# Fitting a nanobody to a charged helical surface

A helical surface that mixes acids, bases and leucines poses an awkward chemical problem. Covering the leucines is favorable, but any charged group buried along the way loses water and needs a partner in return. A nanobody faced such a site on a DUF4296 domain-containing protein from a Deltaproteobacteria bacterium.

Target sequence: MFRRVVLLLTLSALSACVWRSYESIVEVHLTVLLQMTDKLCGIGEDAHVPAAADMAEFTYPAQRGRQFLRQFQRYAERSSYKDFGEFLDHYEAMLKRVDAARVNPESWHAERPLQLRDRALLSHLAATIRRDLKG

Starting nanobody: QVQLQESGGGLVQPGGSLRLSCAASGRTLSDYQVSWFRQAPGKEREFVATALGSSGSTFYADSVQGRFTVSRDNAKNTVYLQMNSLKPEDTAVYYCAIEQYTRSGVEDPYWGQGTQVTVSS

Backbone model:
Amino acid sequence: MFRRVVLLLTLSALSACVWRSYESIVEVHLTVLLQMTDKLCGIGEDAHVPAAADMAEFTYPAQRGRQFLRQFQRYAERSSYKDFGEFLDHYEAMLKRVDAARVNPESWHAERPLQLRDRALLSHLAATIRRDLKG
Amino acid sequence: QVQLQESGGGLVQPGGSLRLSCAASGRTLSDYQVSWFRQAPGKEREFVATALGSSGSTFYADSVQGRFTVSRDNAKNTVYLQMNSLKPEDTAVYYCAIEQYTRSGVEDPYWGQGTQVTVSS
């Protein structure tokens, strides 16, 4: 009896740790992607174009976000799901501009205002998604 | 061919207001993302405000939040930037830019020529 109760509580705790709501999974993705956005956009003098070998840190979180959307297509009618797709579209477009700046350094000045706009846009979309998750 | 013309800049005292206009020809702005940027002398161009196309959402840089408002008048094919409570640090050339999303990404923006705003006592 005591071993079975402890095992059930342990299994329940492990299930709770593995089982995450749709809302909590989206929030984890947003947090990571916003951190990567802040790194890429750097405010002021800290901004720089990452080397190609270092881009995996920024591309992998987007790939994980797309994988999440594919796995959870049953939520496709939710505004938070659609808005997260739009978030990823803008994030990935930002990565393409970073790659262009690496290939052509003179384009960096033309791309930096767009990167700062992308940071503001991604923050806005994240706030919108977070509000929808509460609804 | 898209052409953008900014207007409404000028000299204003701190605490004053200006309204900038970005008028477009060649394209209908209602489906475009329209952004305002500014560039002060010796500084990099920075983001100010954006009006999304079909959603109508707006968002702002932290430095102008609560003081600036972007709006659009689709009948005039024009986007406005209402600037209130102006500060000397708002002194810059202000540019509008438009972009449209495609399935393959975001198109390169079309930039206007800019309008000067000077805030000084």
């Amino acid at each position: 009896m005591f071993r079975r109760v402890v095992l059930l509580l342990t299994l329940s705790a492990l299930s709770a740790c593995v089982w995450r709501s749709y809302e909590s999974i989206v929030e984890v993705h947003l947090t990571v992607l916003l951190q990567m956005t802040d790194k890429l956009c750097g405010i002021g003098e800290d901004a720089h174009v990452p080397a190609a070998a270092d881009m995996a840190e920024f591309t992998y979180p987007a790939q994980r976000g797309r994988q999440f959307l594919r796995q959870f297509q049953r939520y496709a009618e939710r505004s938070s799901y659609k808005d997260f797709g739009e978030f990823l579209d803008h994030y990935e477009a930002m990565l393409k501009r970073v790659d262009a700046a690496r290939v052509n350094p003179e384009s960096w000045h033309a791309e930096r205002p767009l990167q700062l706009r992308d940071r503001a846009l991604l923050s806005h979309l994240a706030a919108t998604i977070r509000r929808d998750l509460k609804g | 061919q898209v052409q953008l013309q900014e207007s409404g800049g000028g000299l204003v005292q701190p605490g004053g207001s200006l309204r900038l206009s970005c008028a477009a020809s060649g394209r209908t702005l209602s489906d475009y993302q329209v952004s305002w940027f500014r560039q002060a002398p010796g500084k990099e161009r920075e983001f100010v405000a954006t009006a999304l196309g079909s959603s109508g959402s707006t968002f702002y840089a932290d430095s102008v939040q609560g003081r600036f408002t972007v709006s659009r008048d689709n009948a005039k094919n024009t986007v406005y930037l209402q600037m209130n409570s102006l500060k000397p640090e708002d002194t810059a050339v202000y540019y509008c830019a438009i972009e449209q999303y495609t399935r393959s990404g975001v198109e390169d923006p079309y930039w206007g020529q800019g309008t000067q705003v000077t805030v000084s006592s």

Every structure and change in binding here was predicted by computation, and none was measured. Numbering runs sequentially along each chain, without an antibody scheme. Mutations were always in the nanobody, and each variant was compared with its parent, the best design up to that point.

## Hydrophobic contacts of CDR2 and CDR3

The first variant combined S57H and P109W. S57, in CDR2, had no steady partner, while P109, in CDR3, rested on target L114. The bottom line was poorer predicted binding. The variant could not be placed reliably on the target, so crowding by the large tryptophan was only a guess.

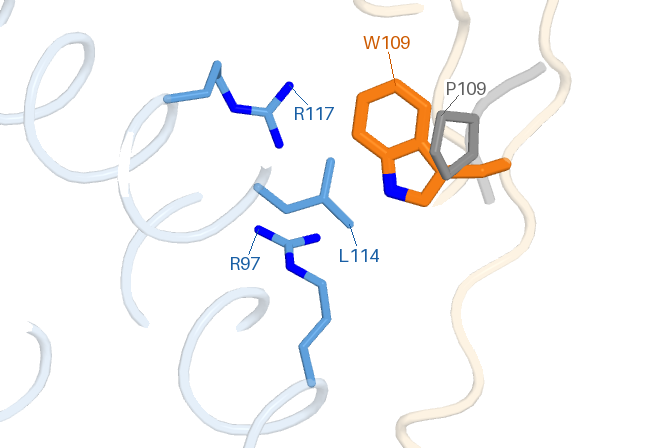
P109W near target R97, L114 and R117, with the old side chain gray, the new one orange and target residues blue. Throughout, dashed lines are the polar contacts of just the one model drawn; a bond that most other predictions lack is treated as absent in the text.

Next came L52W and F59Y in CDR2. L52 lay against target L121, and F59 covered target A120, L121 and H124. The predicted call was reduced binding. No trustworthy pose emerged. Both mutations added bulk over the same leucine, perhaps more than the patch could accommodate.

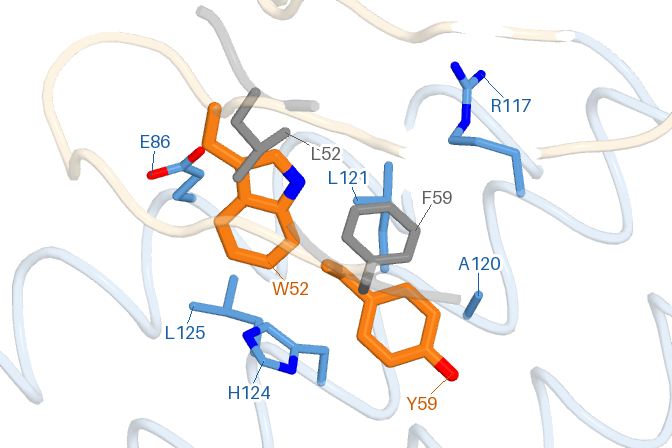
L52W and F59Y near target A120, L121, H124 and L125.

F59V removed the ring from that patch, while Y101W enlarged a CDR3 residue that grazed target H90. The pair seemed not to matter for predicted binding, and the parent stayed. V59 kept the phenylalanine's partners, and W101 settled against target H90 and A93. Either both mutations were tolerated or their effects cancelled.

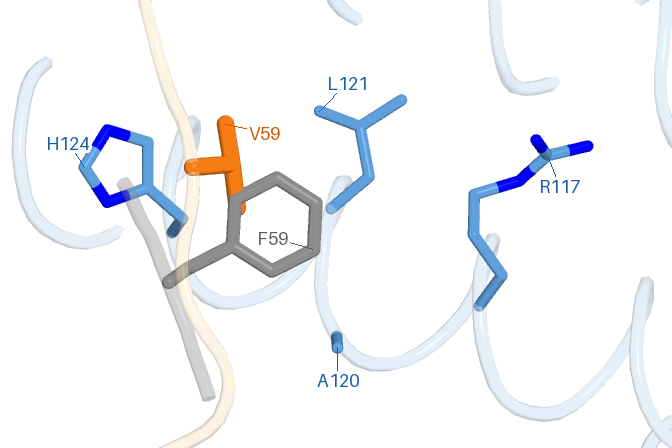
F59V beside target R117, A120, L121 and H124.

## The salt bridge and its surroundings

Q33N, T58I and E99Q spanned all three loops. Q33, in CDR1, brushed target H90, R117 and L121, T58 brushed target H124, and E99 formed a salt bridge with target R117. Had this variant gone ahead, the parent would have been the better predicted binder. Its pose was uncertain. Removing the charge opposite an arginine was a plausible cause, though E99Q was never tested alone.

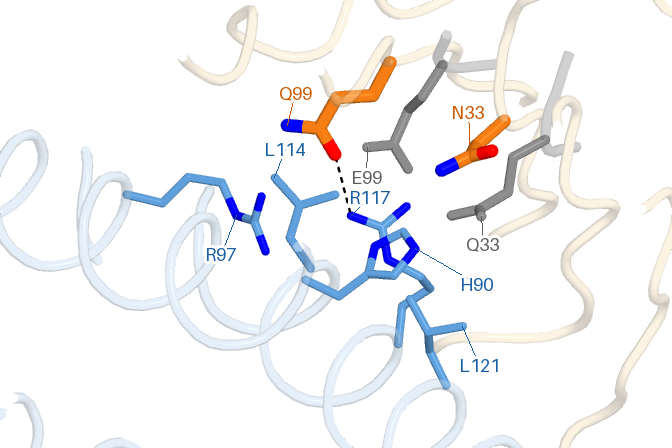
E99Q and Q33N with target H90, R97, R117 and L121.

F59V returned with Y101N and P109Y, changing the residues on the target's L121 patch, near its H90 and on its L114, respectively. The modelled complex held together less tightly than the parent's. There was no dependable geometry to inspect. F59V had appeared earlier without a net loss, which cast some suspicion on its new companions.

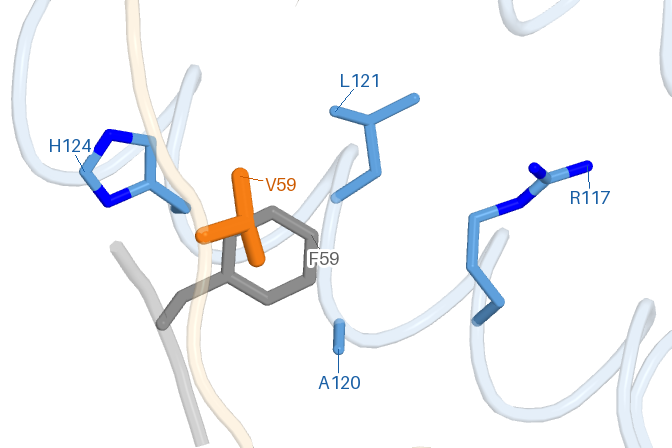
F59V facing target R117, A120, L121 and H124.

Another variant joined F59M and Y101P to V106I, which lengthened a CDR3 valine sitting on target A93. The upshot was weaker predicted binding. The new contacts could not be assigned with confidence. Proline restricts the backbone and might have bent CDR3 unfavorably, but the three effects were inseparable.

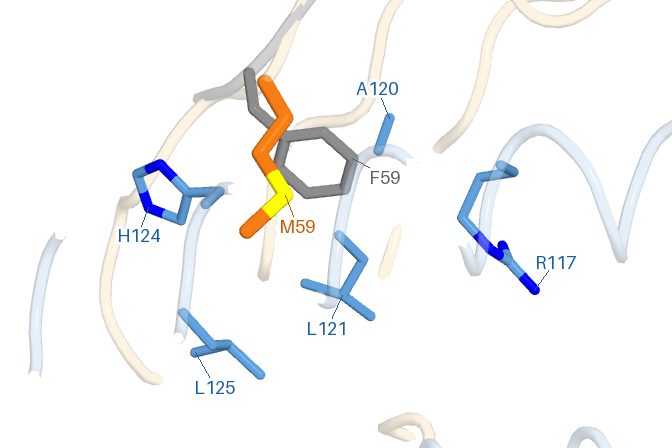
F59M laid onto the parent's pose, near target A120, L121 and H124.

T58H and F59Q altered neighbors facing target H124, and P109V replaced the proline on target L114. The computed verdict was a drop in binding. No convincing pose was found. A polar glutamine may have been a poor cover for the alanine and leucine beneath the nanobody's F59.

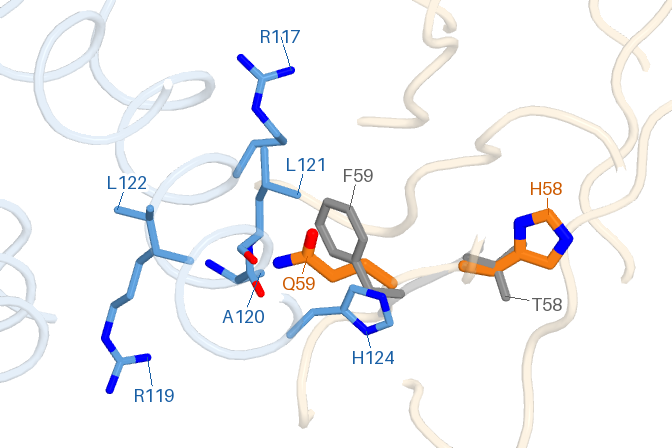
F59Q and T58H laid onto the parent's pose, near target A120, L121 and H124.

L52F and V106Y put aromatic rings in place of the residues on target L121 and A93, while E99I replaced the acid paired with target R117. In the prediction, the combination seemed to hurt binding, so the starting design remained the parent. The arrangement was again unresolved. Isoleucine cannot form a salt bridge, and the rings may also have been hard to fit.

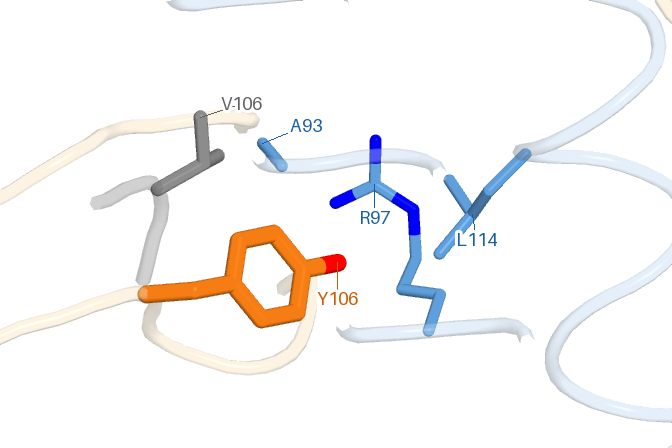
V106Y laid onto the parent's pose, with target A93, R97 and L114.

## CDR3 opposite target H90 and A93

S54K changed a CDR2 serine with no steady contact. With it came Y101Q, at the tyrosine grazing target H90, and V106S, at the valine on target A93. This variant was expected to outperform the parent, and it was carried forward.

Q101 lay against target H90 and hydrogen-bonded to it, while S106 only skimmed target A93 and R97. K54 had no stable partner, and the nanobody's R103 now sat near the like charge of target R66. The new hydrogen bond may have contributed, but no mutation could be credited individually.

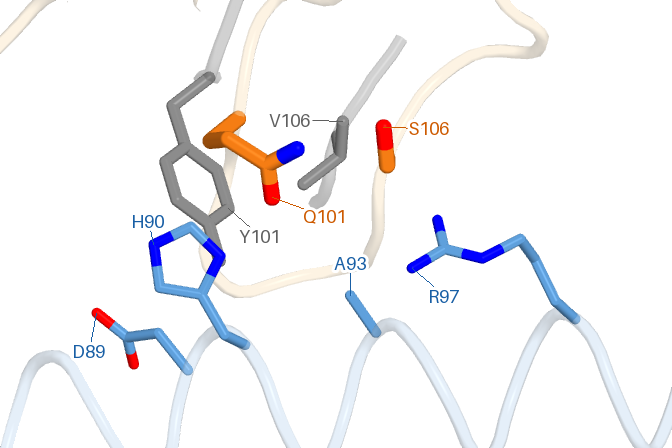
Y101Q and V106S with target D89, H90, A93 and R97.

Q33A, Q100R and Q101V followed. Q33 lightly touched target H90, R117 and L121, Q100 had no lasting contact, and Q101 held the hydrogen bond to target H90. The complex was predicted to bind far more tightly, and this variant became the parent.

V101 nestled against target D89, H90 and A93. A33 just reached target H90, and R100 found no steady partner. CDR2 gained contacts too: L52 met target L125, K54 leaned on target E86, and S55 made a backbone hydrogen bond with that glutamate, although F59 lost touch with target R117. Compact side chains at 33 and 101 may have let the loops seat better. The glutamine's hydrogen bond was evidently dispensable.

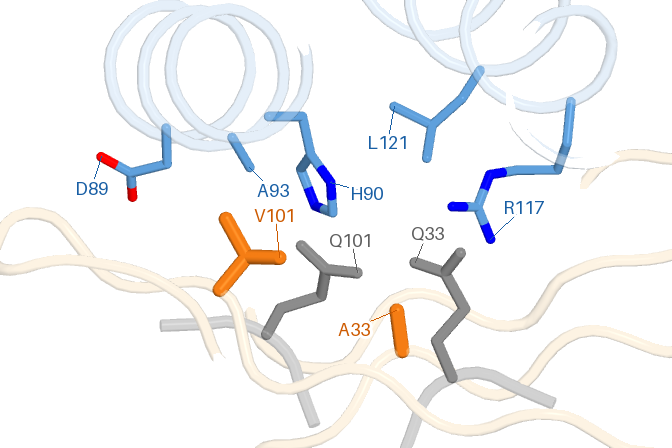
Q101V and Q33A among target D89, H90, A93, R117 and L121.

V101R, T102D and R103K rewrote a stretch of CDR3. V101 sat on target D89, H90 and A93, T102 grazed target D89, and R103 lay near target R66. The bottom line was far poorer predicted binding. No reliable pose was available to explain it. A long, charged arginine may have fitted badly in the valine's place, and the new aspartate may have repelled target D89.

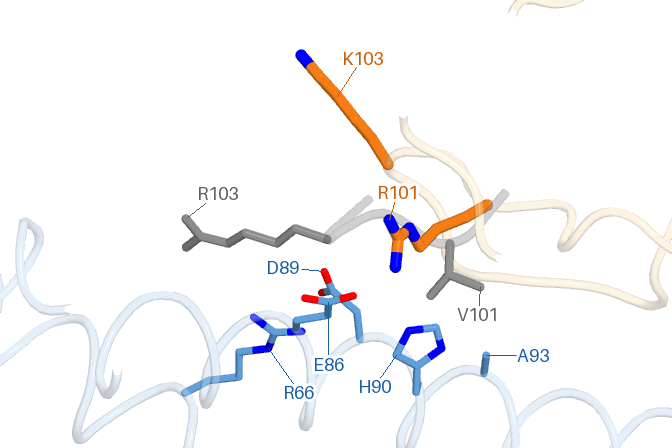
V101R and R103K near target R66, D89, H90 and A93.

G53L added a side chain where CDR2 barely reached target E86. E99D shortened the acid that by now bridged target R97 and R117, close to target D118, and P109V revisited the contact with target L114. The predicted call was essentially unchanged binding, and the parent was kept.

D99 preserved both salt bridges without the close approach to target D118, and V109 still covered target L114. L53 made no steady contact, and CDR2 lost its recent contacts with target E86 and L125. Charge seemed to matter more than length at 99, though gains and losses could have offset each other.

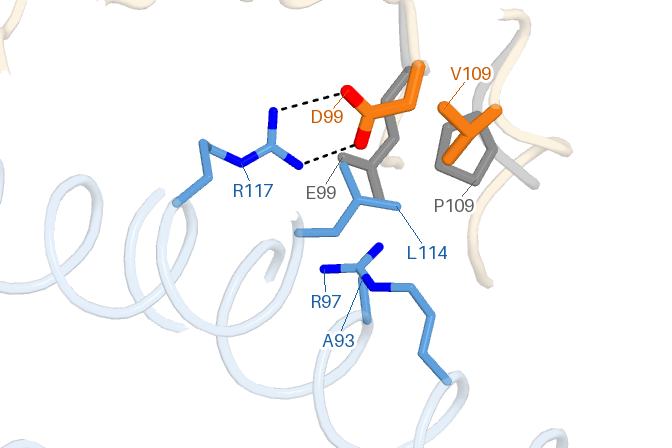
E99D and P109V beside target R97, L114 and R117.

## The polar rim

T58I changed the threonine brushing target H124, and R103E reversed the charge next to target R66. The pair seemed to help predicted binding, and both mutations passed into the new parent.

E103 lay against target R66 and made a backbone hydrogen bond with target D89, while K54 gained one with target E86. I58 remained marginal. Relief of repulsion between the arginines was the likeliest explanation, although no salt bridge appeared and R103E was not tested alone.

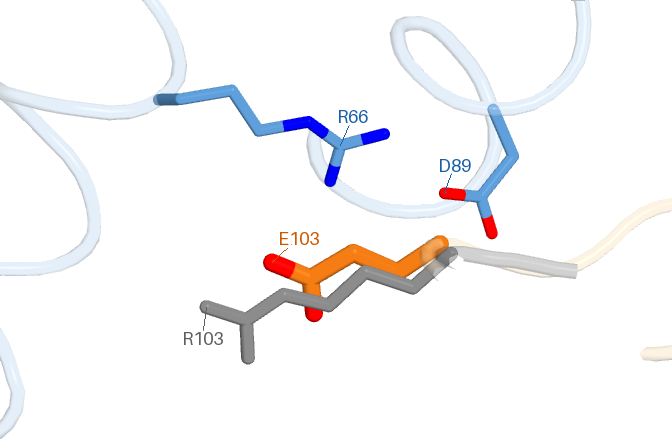
R103E with target R66 and D89.

K54R, V101I and E103R each lengthened a contacting residue: K54 on target E86, V101 on target D89, H90 and A93, and E103 on target R66 and D89. Against this variant, the parent remained the better predicted binder.

R54 gained a salt bridge to target D89 but lost the backbone bond with target E86. I101 kept the valine's partners, R103 hardly touched its own, and S106 came away from target A93. The restored positive charge at 103 may have outweighed the new salt bridge.

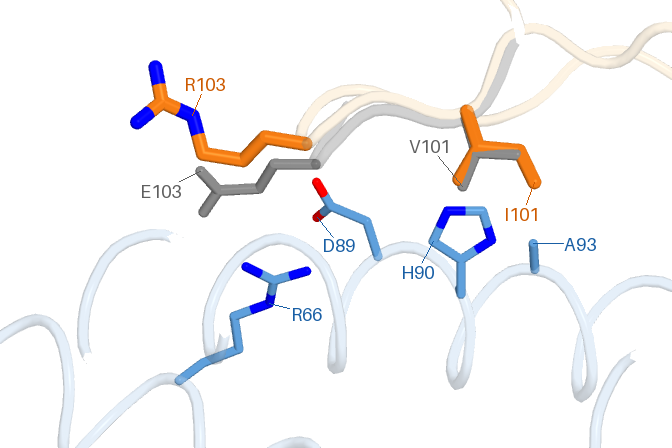
V101I and E103R near target R66, D89, H90 and A93.

T102S, E103G and S106V all fell in CDR3. T102 skimmed target D89, E103 lay on target R66, and S106 now rested on target A93 with a backbone hydrogen bond to target K96. The modelled complex bound less tightly than the parent's.

S102 stayed peripheral, and G103 kept the backbone bond with target D89 but no longer reached target R66. V106 touched target A93 and K96 without the hydrogen bond. Either loss, or glycine's flexibility, could have been responsible.

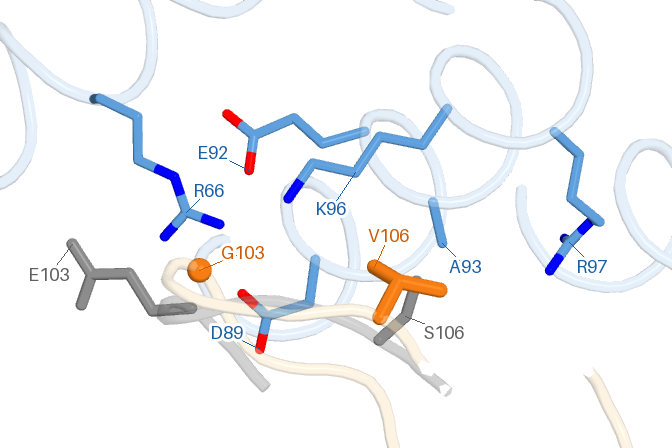
S106V and E103G with target R66, D89, A93 and K96.

S55D, S57T and S106W replaced serines that hydrogen-bonded to target E86, H124 and K96, respectively. The result was much poorer predicted binding.

The nanobody shifted on the target. D55 lost contact, plausibly repelled by target E86, and T57 touched target H124 without a hydrogen bond. W106 reached target H90, R97, R117 and L121, and the nanobody's D108 gained a salt bridge with target R97. However, L52 left target E86 and L121, and S35 lost its hydrogen bond to target R117. The tryptophan may have won its contacts at the expense of the wider fit.

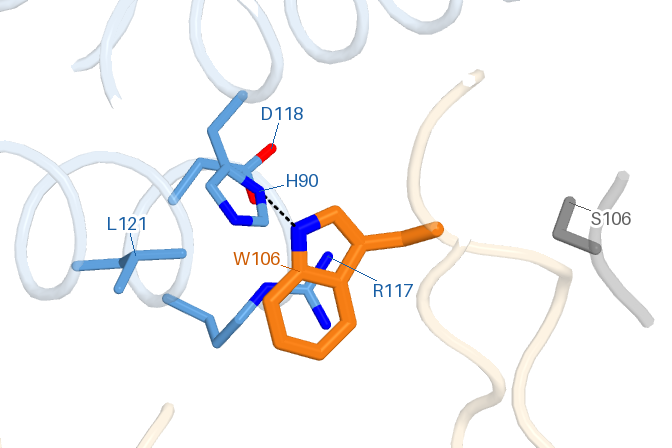
S106W near target H90, R117, D118 and L121, with the parent laid onto the new pose.

## The whole interface

The best design was the parent established by T58I and R103E. It carried Q33A, S54K, T58I, Q100R, Y101V, R103E and V106S, had a confidently modelled interface, and was predicted to bind far better than the start.

Final sequence: QVQLQESGGGLVQPGGSLRLSCAASGRTLSDYAVSWFRQAPGKEREFVATALGKSGSIFYADSVQGRFTVSRDNAKNTVYLQMNSLKPEDTAVYYCAIERVTESGSEDPYWGQGTQVTVSS

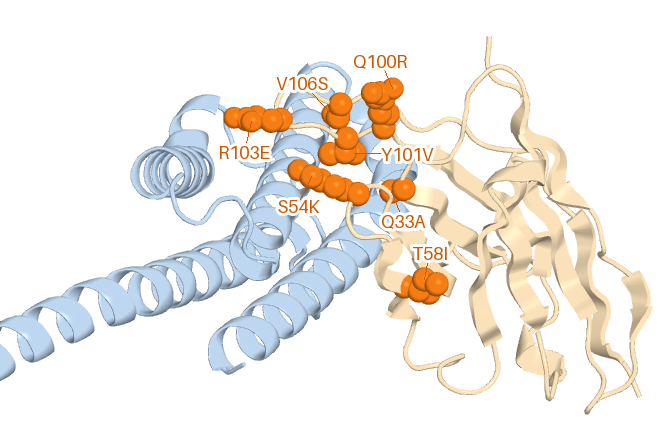
The final complex, with the target pale blue, the nanobody pale orange and the mutated side chains as orange spheres.

The predictions favored keeping the original hydrophobic contacts. The nanobody's F37, F47, P109 and W111 covered the target helix from P113 to A120, while its L52 and F59 covered the area around target L121. They also favored an acid at nanobody position 99, facing target R97 and R117, with the nanobody's S35 hydrogen-bonding to the latter.

Around that core, the favored nanobody had a compact valine at 101, a small residue at 33 and glutamate at 103 beside target R66. Its K54 and S55 held target E86, and its serines at 57 and 106 made hydrogen bonds with target H124 and K96, the latter involving the backbone.

The predictions argued against removing the charge at 99, placing a base at 103 or an acid at 55, and adding bulk at 52 or 106. Because every variant carried several mutations, these preferences are inferences, best supported where they recurred, at positions 99, 103 and 106.